# Side-chain recognition between a minibinder and a PadR domain

The target is a protein containing the N-terminal domain of a PadR transcription regulator, from an unclassified member of Candidatus Bathyarchaeota. Its binding site spans helices, strands and connecting loops, mixing aromatic and aliphatic side chains with glycines and charged groups.

Target sequence: MLLVKWELLEERIVARHVKTFLDIVVLAMLNGKPMYGYKLIAAIHKEFGVLLSPGSLYPLLHSLEDNTLIESRFNGGKIVYAVTLKGKKKFQNVFTAYKTAMRKMENFIKVHGEDSS

Starting minibinder, 92 residues: MRYEEIMRELRAKAAALGLSAEQREVLDALGESLYDAVTENAPTLDPDDDEATEALYDEAIEPYLGLPAATEEVFELVMEIFFYFLLDLARQ

Here is the predicted structure of the unmutated complex.
């Protein structure tokens, strides 16, 4: 459940957005290059100022792998995640849907936030 | 103090996942090896330098790679541990 402290609404918008769409964020990062799980956390923190715990990220990685959108390779004590061909295609479709949804949300907020009278 | 807290949490995760006593011993050894590596290199290690941190990780884990109990499940937890050690370094 998302609990929003009203006095902190502005300061938390990016974090709420990243956490809500974390699957898209992870797929986008892995679409660029294969990465270790801990590097994903570090990269998200660097990009968005959002610090995820491994306990929140690894279940998502397992879910993405269970759906064959990403794969992992364990070798030499390292676990590297990479997007699959299926995952690349899915990411393109999801990103298009995301852009449409965000455009609709912005338009709705703009119409109701502006006094048209 | 952070070392003890991090290892306590990850040991609890290992127990909850049903890892064997041997796997948990390897987890403890790897945690200590990585902590020593990070703290010994703290003055010059940039935690955001992928090449340097990977080299440090590779060196610290190498003695354990041939052990039967050094399984993928153990290394998933080990990478969590390493993340927390690097995060602690970055906050200094």
């Amino acid at each position: 459940m998302l609990l929003v402290k009203w006095e902190l609404l502005e300061e938390r918008i990016v974090a709420r957005h990243v956490k809500t769409f974390l699957d898209i964020v992870v797929l986008a990062m892995l679409n660029g290059k294969p990465m270790y799980g801990y590097k994903l956390i570090a990269a998200i923190h660097k990009e968005f100022g959002v610090l995820l715990s491994p306990g929140s990220l690894y279940p998502l990685l397992h879910s993405l792998e269970d759906n064959t959108l990403i794969e992992s390779r364990f070798n030499g004590g390292k676990i590297v995640y990479a997007v699959t061909l299926k995952g690349k295609k899915k990411f393109q479709n999801v990103f298009t849907a995301y852009k449409t949804a965000m455009r609709k949300m912005e338009n709705f907020i703009k119409v109701h936030g502006e006094d048209s009278s | 103090m952070r070392y003890e807290e991090i290892m306590r949490e990850l040991r609890a995760k290992a127990a909850a996942l049903g890892l064997s006593a041997e796997q948990r011993e390897v987890l403890d050894a790897l945690g200590e090896s990585l902590y020593d590596a990070v703290t010994e290199n703290a003055p010059t290690l940039d935690p955001d330098d992928d090449e340097a941190t990977e080299a440090l990780y590779d060196e610290a884990i190498e003695p354990y790679l041939g052990l039967p109990a050094a399984t993928e499940e153990v290394f998933e937890l080990v990478m969590e541990i390493f993340f927390y050690f690097l995060l602690d370094l970055a906050r200094q």

Every structure and every effect on binding described here is a computed prediction, with no measurement behind it.

In the starting design, the binder's helix 3 supplies polar contacts: its D50 pairs with target K39, and its E54 and D58 with target K78. Helix 4 supplies most of the nonpolar packing, through binder F75, M79, F82, F83, Y84 and L87. All edits are in the binder, and each variant is compared with the working design, the best one up to that point.

## E76R + L86R

Both edits put arginine on helix 4. E76 rests against target Y58 and I79 and hydrogen-bonds to target H62, while L86 only grazes target Y38.

Predicted affinity decreases, and neither edit is kept. The variant cannot be placed reliably on the target, so there are no contacts to show which arginine is responsible.

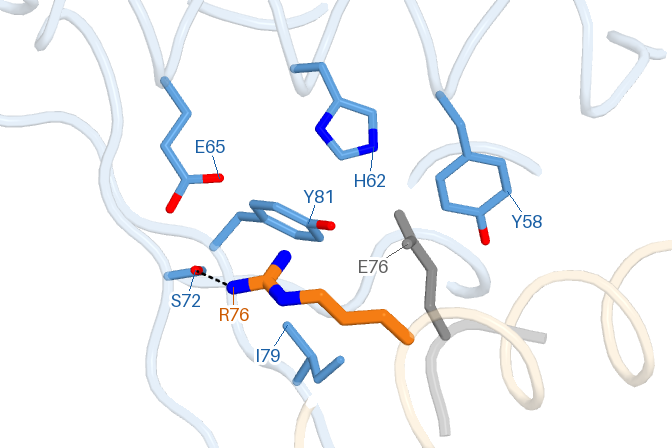
E76R is shown with target Y58, H62, E65 and I79, with the old side chain in gray, the new one in orange and target residues in blue. Dashes in these pictures mark polar contacts in a single prediction; the discussion ignores those that don't recur across predictions.

## F83A

This edit removes a ring from helix 4 that lies against target Y38, I41, L51 and P54.

The variant ranks far higher and becomes the working design. A83 still touches target Y38 and I41. Binder E80 leaves target P54 for I41 and a hydrogen bond to the G55 backbone, while binder E9 reaches target P54. The phenylalanine probably takes up too much room for the helix to settle well, despite its extensive contacts.

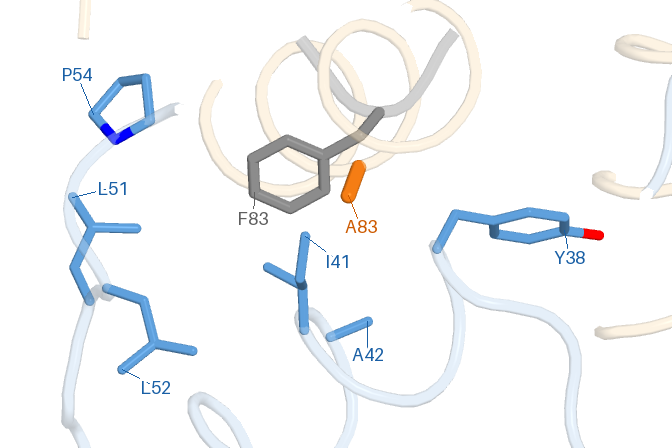
F83A is shown among target Y38, I41, L51 and P54.

## Y57E + E80L

Y57, on helix 3, lies along target K78 and hydrogen-bonds to the backbone of target G77. E80, on helix 4, touches target I41 and G55 and bonds to the latter's backbone.

The pair is computed to be highly unfavorable and is dropped. No dependable pose emerges. Losing the backbone hydrogen bonds is a plausible cause, but the two edits cannot be separated.

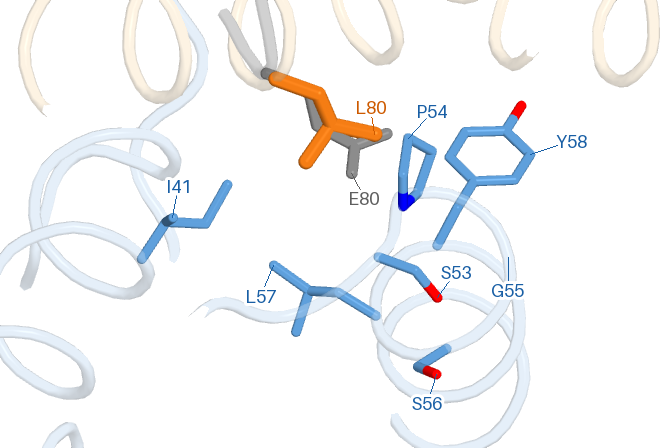
E80L appears beside target I41, P54, G55 and Y58.

## F82Y

A hydroxyl is added to the helix 4 ring that leans on target Y38.

The ranking is essentially unchanged, and F82 stays. The tyrosine keeps the same partner, suggesting that the ring is what counts here. Elsewhere, binder D48 forms a salt bridge with target K46, without evident benefit.

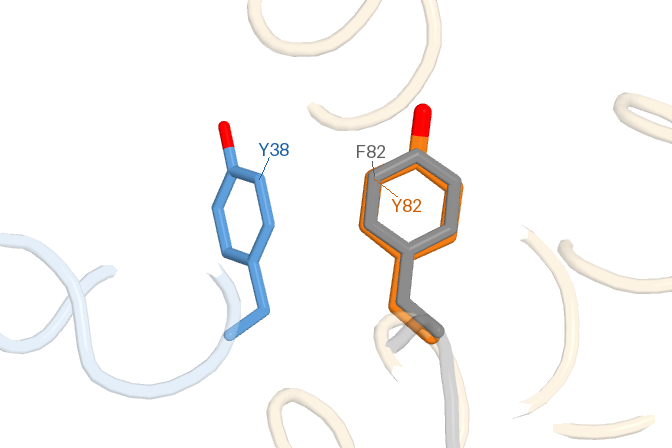
F82Y is drawn next to target Y38.

## E76V

Valine replaces the helix 4 glutamate that hydrogen-bonds to target Y58 and H62 and also touches target I79.

Predicted affinity holds about level, so the edit is not adopted. V76 packs against target Y58 and I79 but cannot make the hydrogen bonds. Either those bonds add little, or nonpolar contact compensates for them.

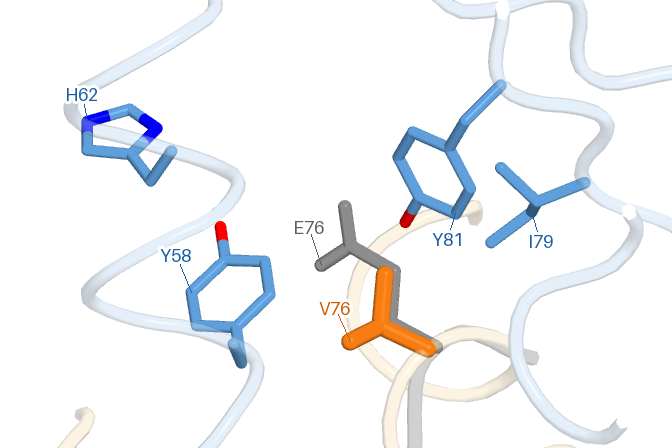
E76V is shown with target Y58, H62, I79 and Y81.

## E72W + F75I

These helix 4 positions face the target's strands and the loop between them. E72 touches target F74, and F75 covers target F74 and G77.

The result is a far poorer predicted binder, and it is set aside. Its pose is too uncertain to interpret. Tryptophan may crowd the site, or branched isoleucine may fit less well than a flat ring against the target's glycine.

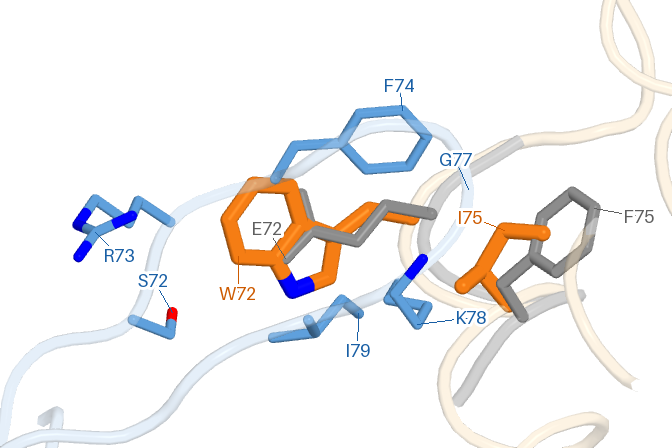
E72W and F75I appear with target F74, G77, K78 and I79.

## Y84L

Y84, on helix 4, contacts target I41 and the stretch from L51 to P54, hydrogen-bonding to the backbone of target L52 and S53. Leucine has neither its ring nor its hydroxyl.

This variant ranks lower, and tyrosine stays. L84 reaches only target P54. Binder A83 gains contact with that proline, but binder E9, E76 and E80 each lose some packing. Leucine seems too short to span the target loop and has no side-chain group to bond with it.

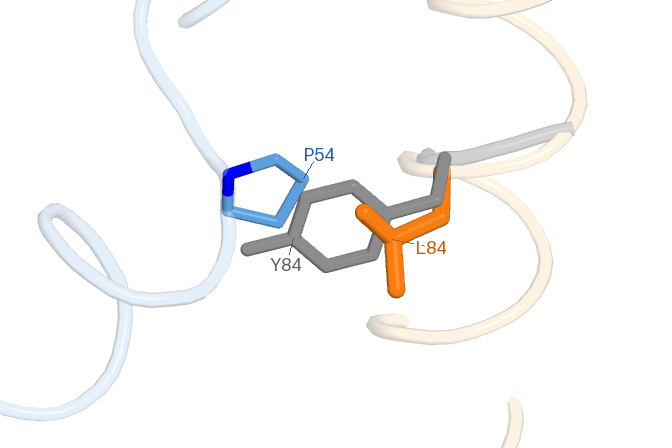
Y84L is shown at target P54, with the old binder laid onto the new pose.

## K13V

Valine replaces a helix 1 lysine that just brushes target G55 and P59.

There is no appreciable change by the score, and K13 is retained. V13 remains in marginal contact with target G55, consistent with a peripheral position.

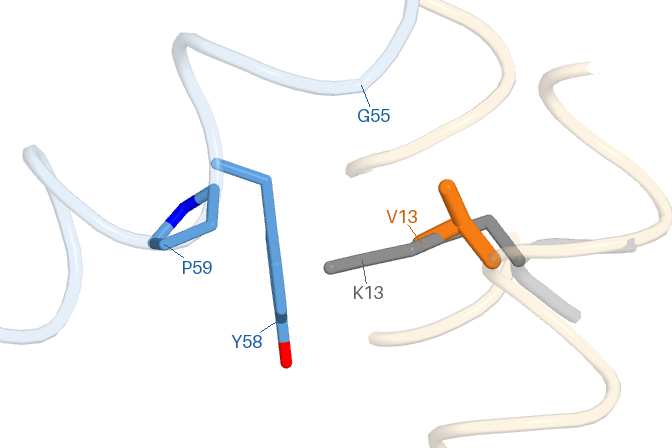
K13V is drawn near target G55, Y58 and P59.

## T71Y + Y84F

T71, in a binder loop, makes glancing contact with target F74. The second edit removes the hydroxyl from Y84, which bonds to the backbone of target L52 and S53.

The variant is inferior by the score and is not carried forward. Y71 finds no stable partner. F84 preserves most of the tyrosine's packing but loses the hydrogen bonds. Together with Y84L, this suggests that the hydroxyl is useful, although T71Y may share the cost.

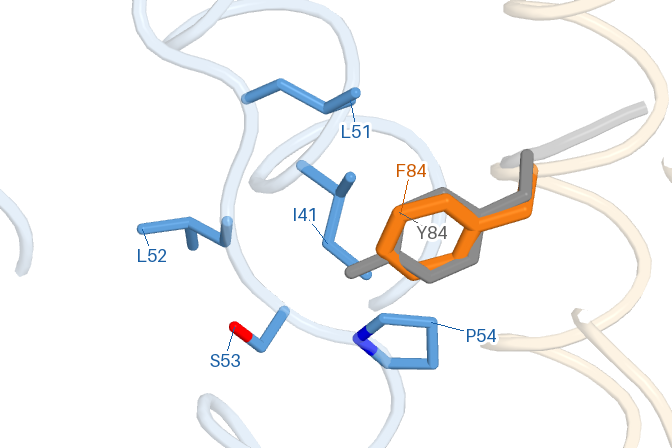
Y84F appears with target I41, L51, L52, S53 and P54.

## M79Q

M79, on helix 4, nestles among target Y36, Y38, K78 and I79. Glutamine is similar in length but polar.

The two designs rank about equally, and methionine stays. Q79 gives up target Y36 and Y38, keeps K78 and I79, and hydrogen-bonds to target Y58 and the I79 backbone. The new polar contacts appear to offset the lost packing.

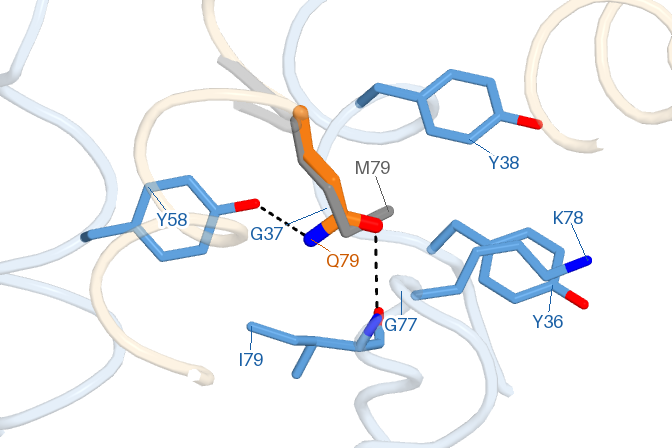
M79Q is shown among target Y36, Y38, Y58, K78 and I79.

## D48S

A small neutral residue replaces a binder loop aspartate that lies barely within reach of target K46.

Predicted affinity increases greatly, and D48S joins F83A in the working design. S48 itself only skims target A42, so its own contacts do not explain the gain. Farther away, binder A83 meets target P54 and binder Y84 bonds to the target G55 backbone, while binder E9, E76 and E80 lose some packing. The loop residue may act indirectly, by influencing how the binder is seated.

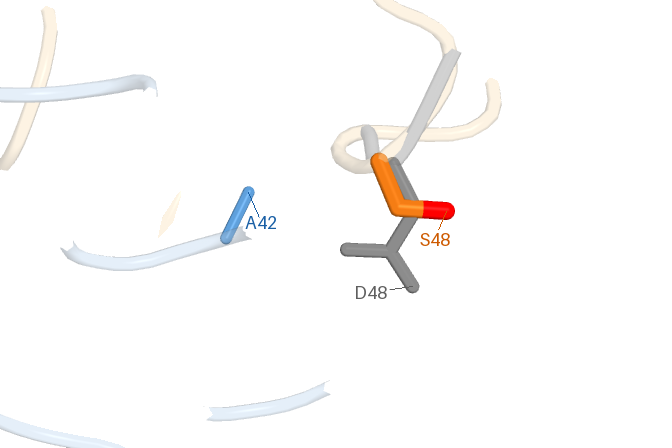
D48S is shown near target A42, with the old binder superimposed on the new pose.

## E72R + A83D

On helix 4, one edit reverses the charge of E72, which touches target F74. The other puts a carboxylate at A83, which sits against target Y38 and P54.

The combination ranks far lower and is discarded. R72 forms a salt bridge with target E65 and a hydrogen bond with target S72. D83 bonds to target Y58 but lies among target Y38, I41 and P54, and binder E54 loses its hold on target Y36. Stripping water from a charge in this largely nonpolar patch is the likelier penalty, though this variant does not isolate it.

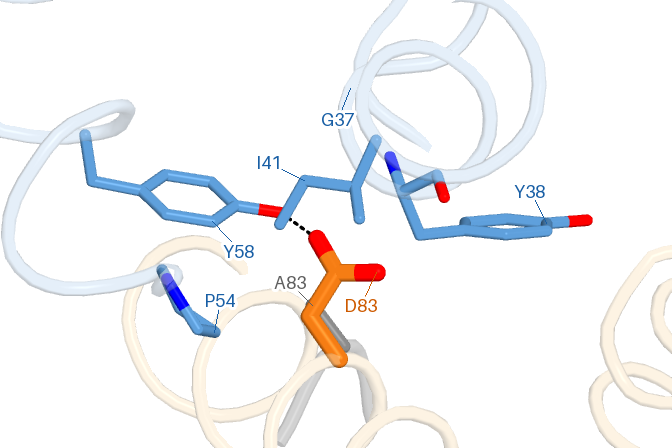
A83D appears among target Y38, I41, P54 and Y58.

## E76R + L87V

In the working design, E76 now touches only target I79. L87, farther along helix 4, contacts target L51 and S53.

This is a better predicted binder, and both edits are carried forward. R76 keeps target I79 and adds a salt bridge to target E65 and a hydrogen bond to target S72. V87 fits against target I41, L51 and P54, and binder A83 gains target Y58. Charge pairing, closer packing or both could be responsible. The earlier decline with E76R + L86R may therefore reflect L86R or the different background, which still included F83 and D48.

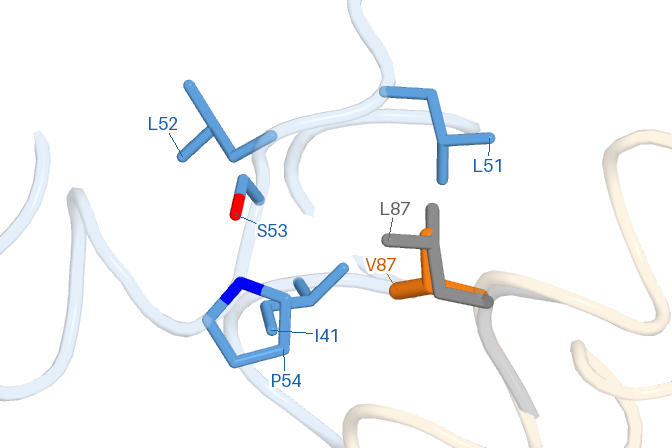
L87V is drawn with target I41, L51, S53 and P54.

## R91E

This edit reverses a charge at the end of helix 4, where R91 scarcely reaches target L51.

The change is computed to be roughly neutral and is not kept. E91 rests against the same leucine, a nonpolar partner that presumably has little preference between the charges.

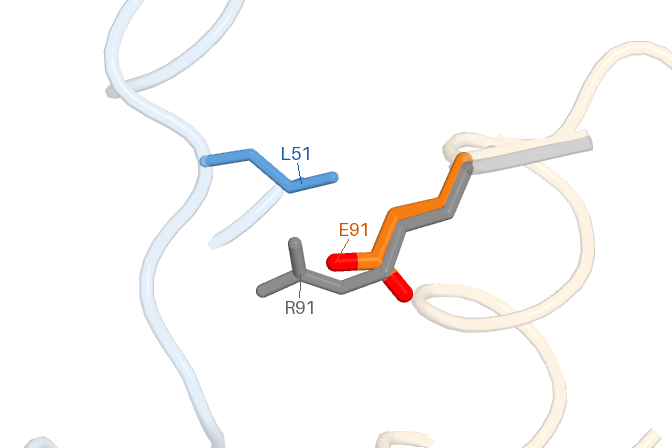
R91E is shown beside target L51.

## F82Y in the current background

F82 still lies against target Y38, and tyrosine now replaces it in a binder carrying S48, R76 and V87.

Predicted affinity again stays about the same, leaving F82 in place. Y82 makes the same ring contact, so the hydroxyl appears to be tolerated without contributing.

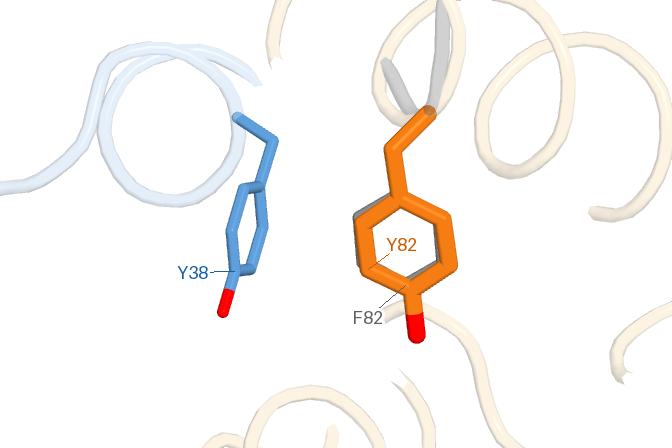
F82Y appears alongside target Y38.

## V26A + L65I

V26, on helix 2, has no persistent contact with the target. L65, on helix 3, lightly touches target G76 and G77.

The variant ranks alongside the working design, which is retained. A26 makes no steady contact either, and I65 settles against target G76. These modest nonpolar edits probably lie too far from the center of the interface to matter much.

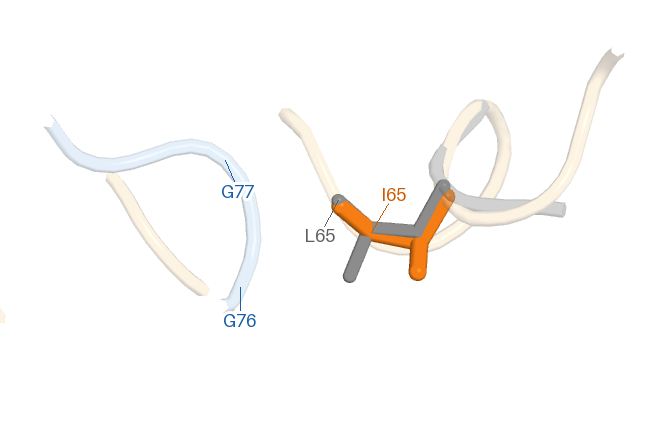
L65I is shown near target G76 and G77.

## S48D + F82Y

Aspartate returns to the binder loop, where S48 grazes target A42, and tyrosine replaces F82 against target Y38.

Predicted affinity decreases sharply, and neither edit is adopted. D48 forms a salt bridge with target K46, and the pose shifts. Binder E9 and L10 meet target P54 and binder L17 meets target Y58, while binder A83 loses both partners and binder E80 loses target Y58. Since F82Y alone is neutral in this background, S48D is the likely cause. An attractive local charge pair can accompany a less favorable overall fit.

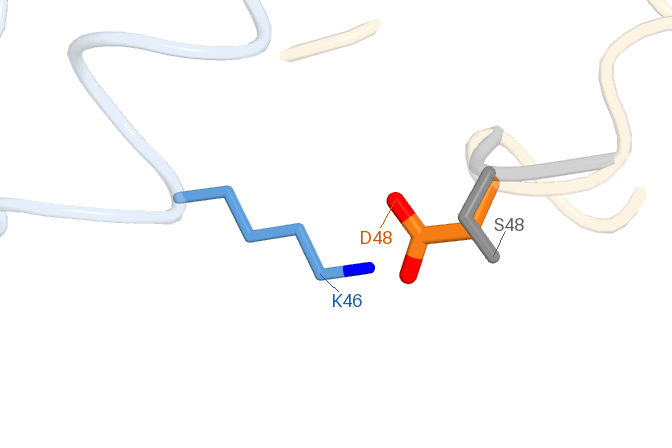
S48D is drawn with target K46, with the old binder overlaid on the new pose.

## D50N

D50, on helix 3, lies against target K39. Asparagine keeps its shape but removes the charge.

The ranking hardly moves, and D50 stays. N50 holds the same contact, suggesting that this pose does not depend on a negative charge here.

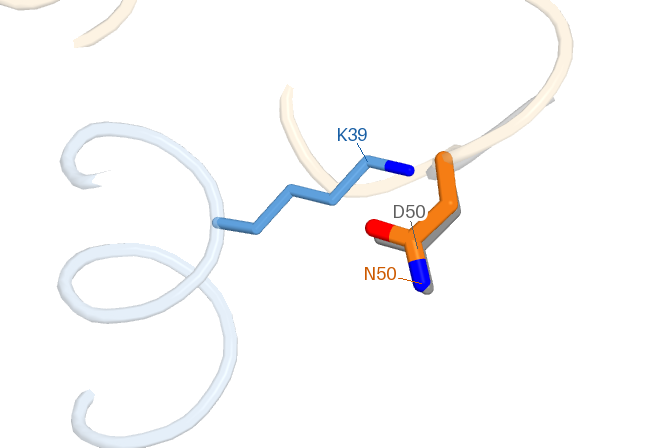
D50N appears next to target K39.

## D50A + E72R

One edit shortens D50 beside target K39. The other puts arginine at E72, which contacts target F74 and I79.

The variant is comparable by the score, so the working design stands. A50 still touches target K39. R72 keeps target F74, pairs with target E65 and hydrogen-bonds to target S72, perhaps adding little because binder R76 already engages those two residues in the working design. This tolerance also points toward A83D as the liability in E72R + A83D, although the backgrounds differ.

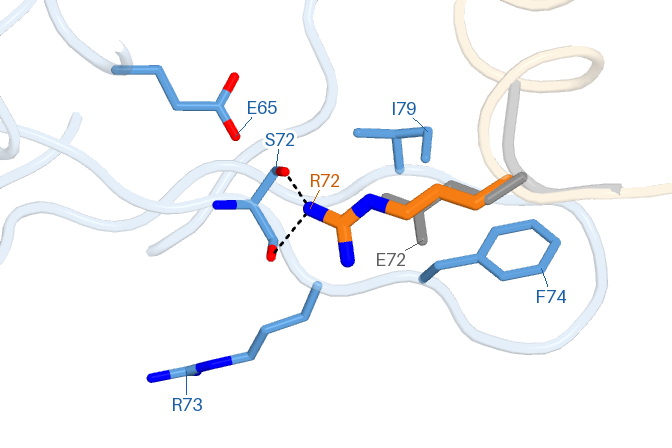
E72R is shown with target E65, S72, F74 and I79.

## D48S + E76R + F83A + L87V

The best design of the series carries these four edits. It ranks far higher than the starting design, and its interface is predicted with confidence.

Final sequence: MRYEEIMRELRAKAAALGLSAEQREVLDALGESLYDAVTENAPTLDPSDDEATEALYDEAIEPYLGLPAATEEVFRLVMEIFAYFLVDLARQ

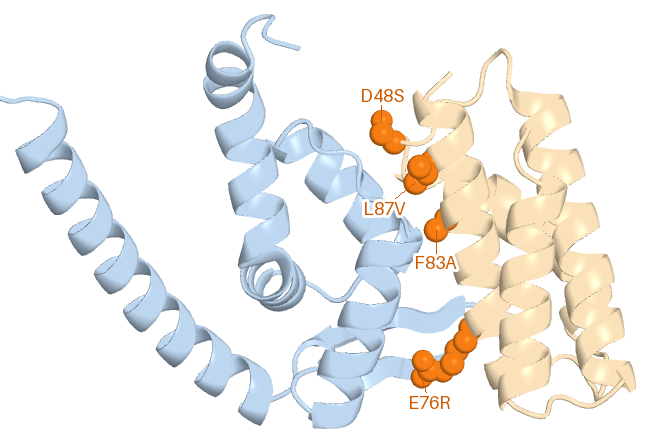
The final complex is shown with the target in pale blue, the binder in pale orange and the side chains from D48S, E76R, F83A and L87V as orange spheres.

## What this target wants from a binder

The predictions favor a helix 4 whose side chains are sized to the target's nonpolar patch at Y38, I41, L51 and P54. Binder position 83 does best with small, uncharged alanine, and position 84 with tyrosine, which offers both a ring and a hydrogen bond to the target backbone. Valine at 87 and arginine at 76, the latter reaching target E65 and S72, are favored as a pair. Binder position 82 accepts phenylalanine or tyrosine, and 79 accepts methionine or glutamine.

The best model also keeps binder Y57 and F75 against the target's strand region around G77, binder E80 against target Y58, and binder E54 and D58 bonded to target Y36 and K78, respectively. Support for keeping Y57, F75 and E80 comes only from paired edits, and E54 and D58 are untested. Binder positions 13, 26, 50, 65 and 91 tolerate the substitutions tried.

The predictions disfavor a bulky ring at binder position 83, probably a carboxylate there too, and leucine at 84. They also strongly prefer serine to aspartate at 48, even though aspartate can pair with target K46. On this surface, the modelled seating of helix 4 appears to matter more than an extra salt bridge at the edge.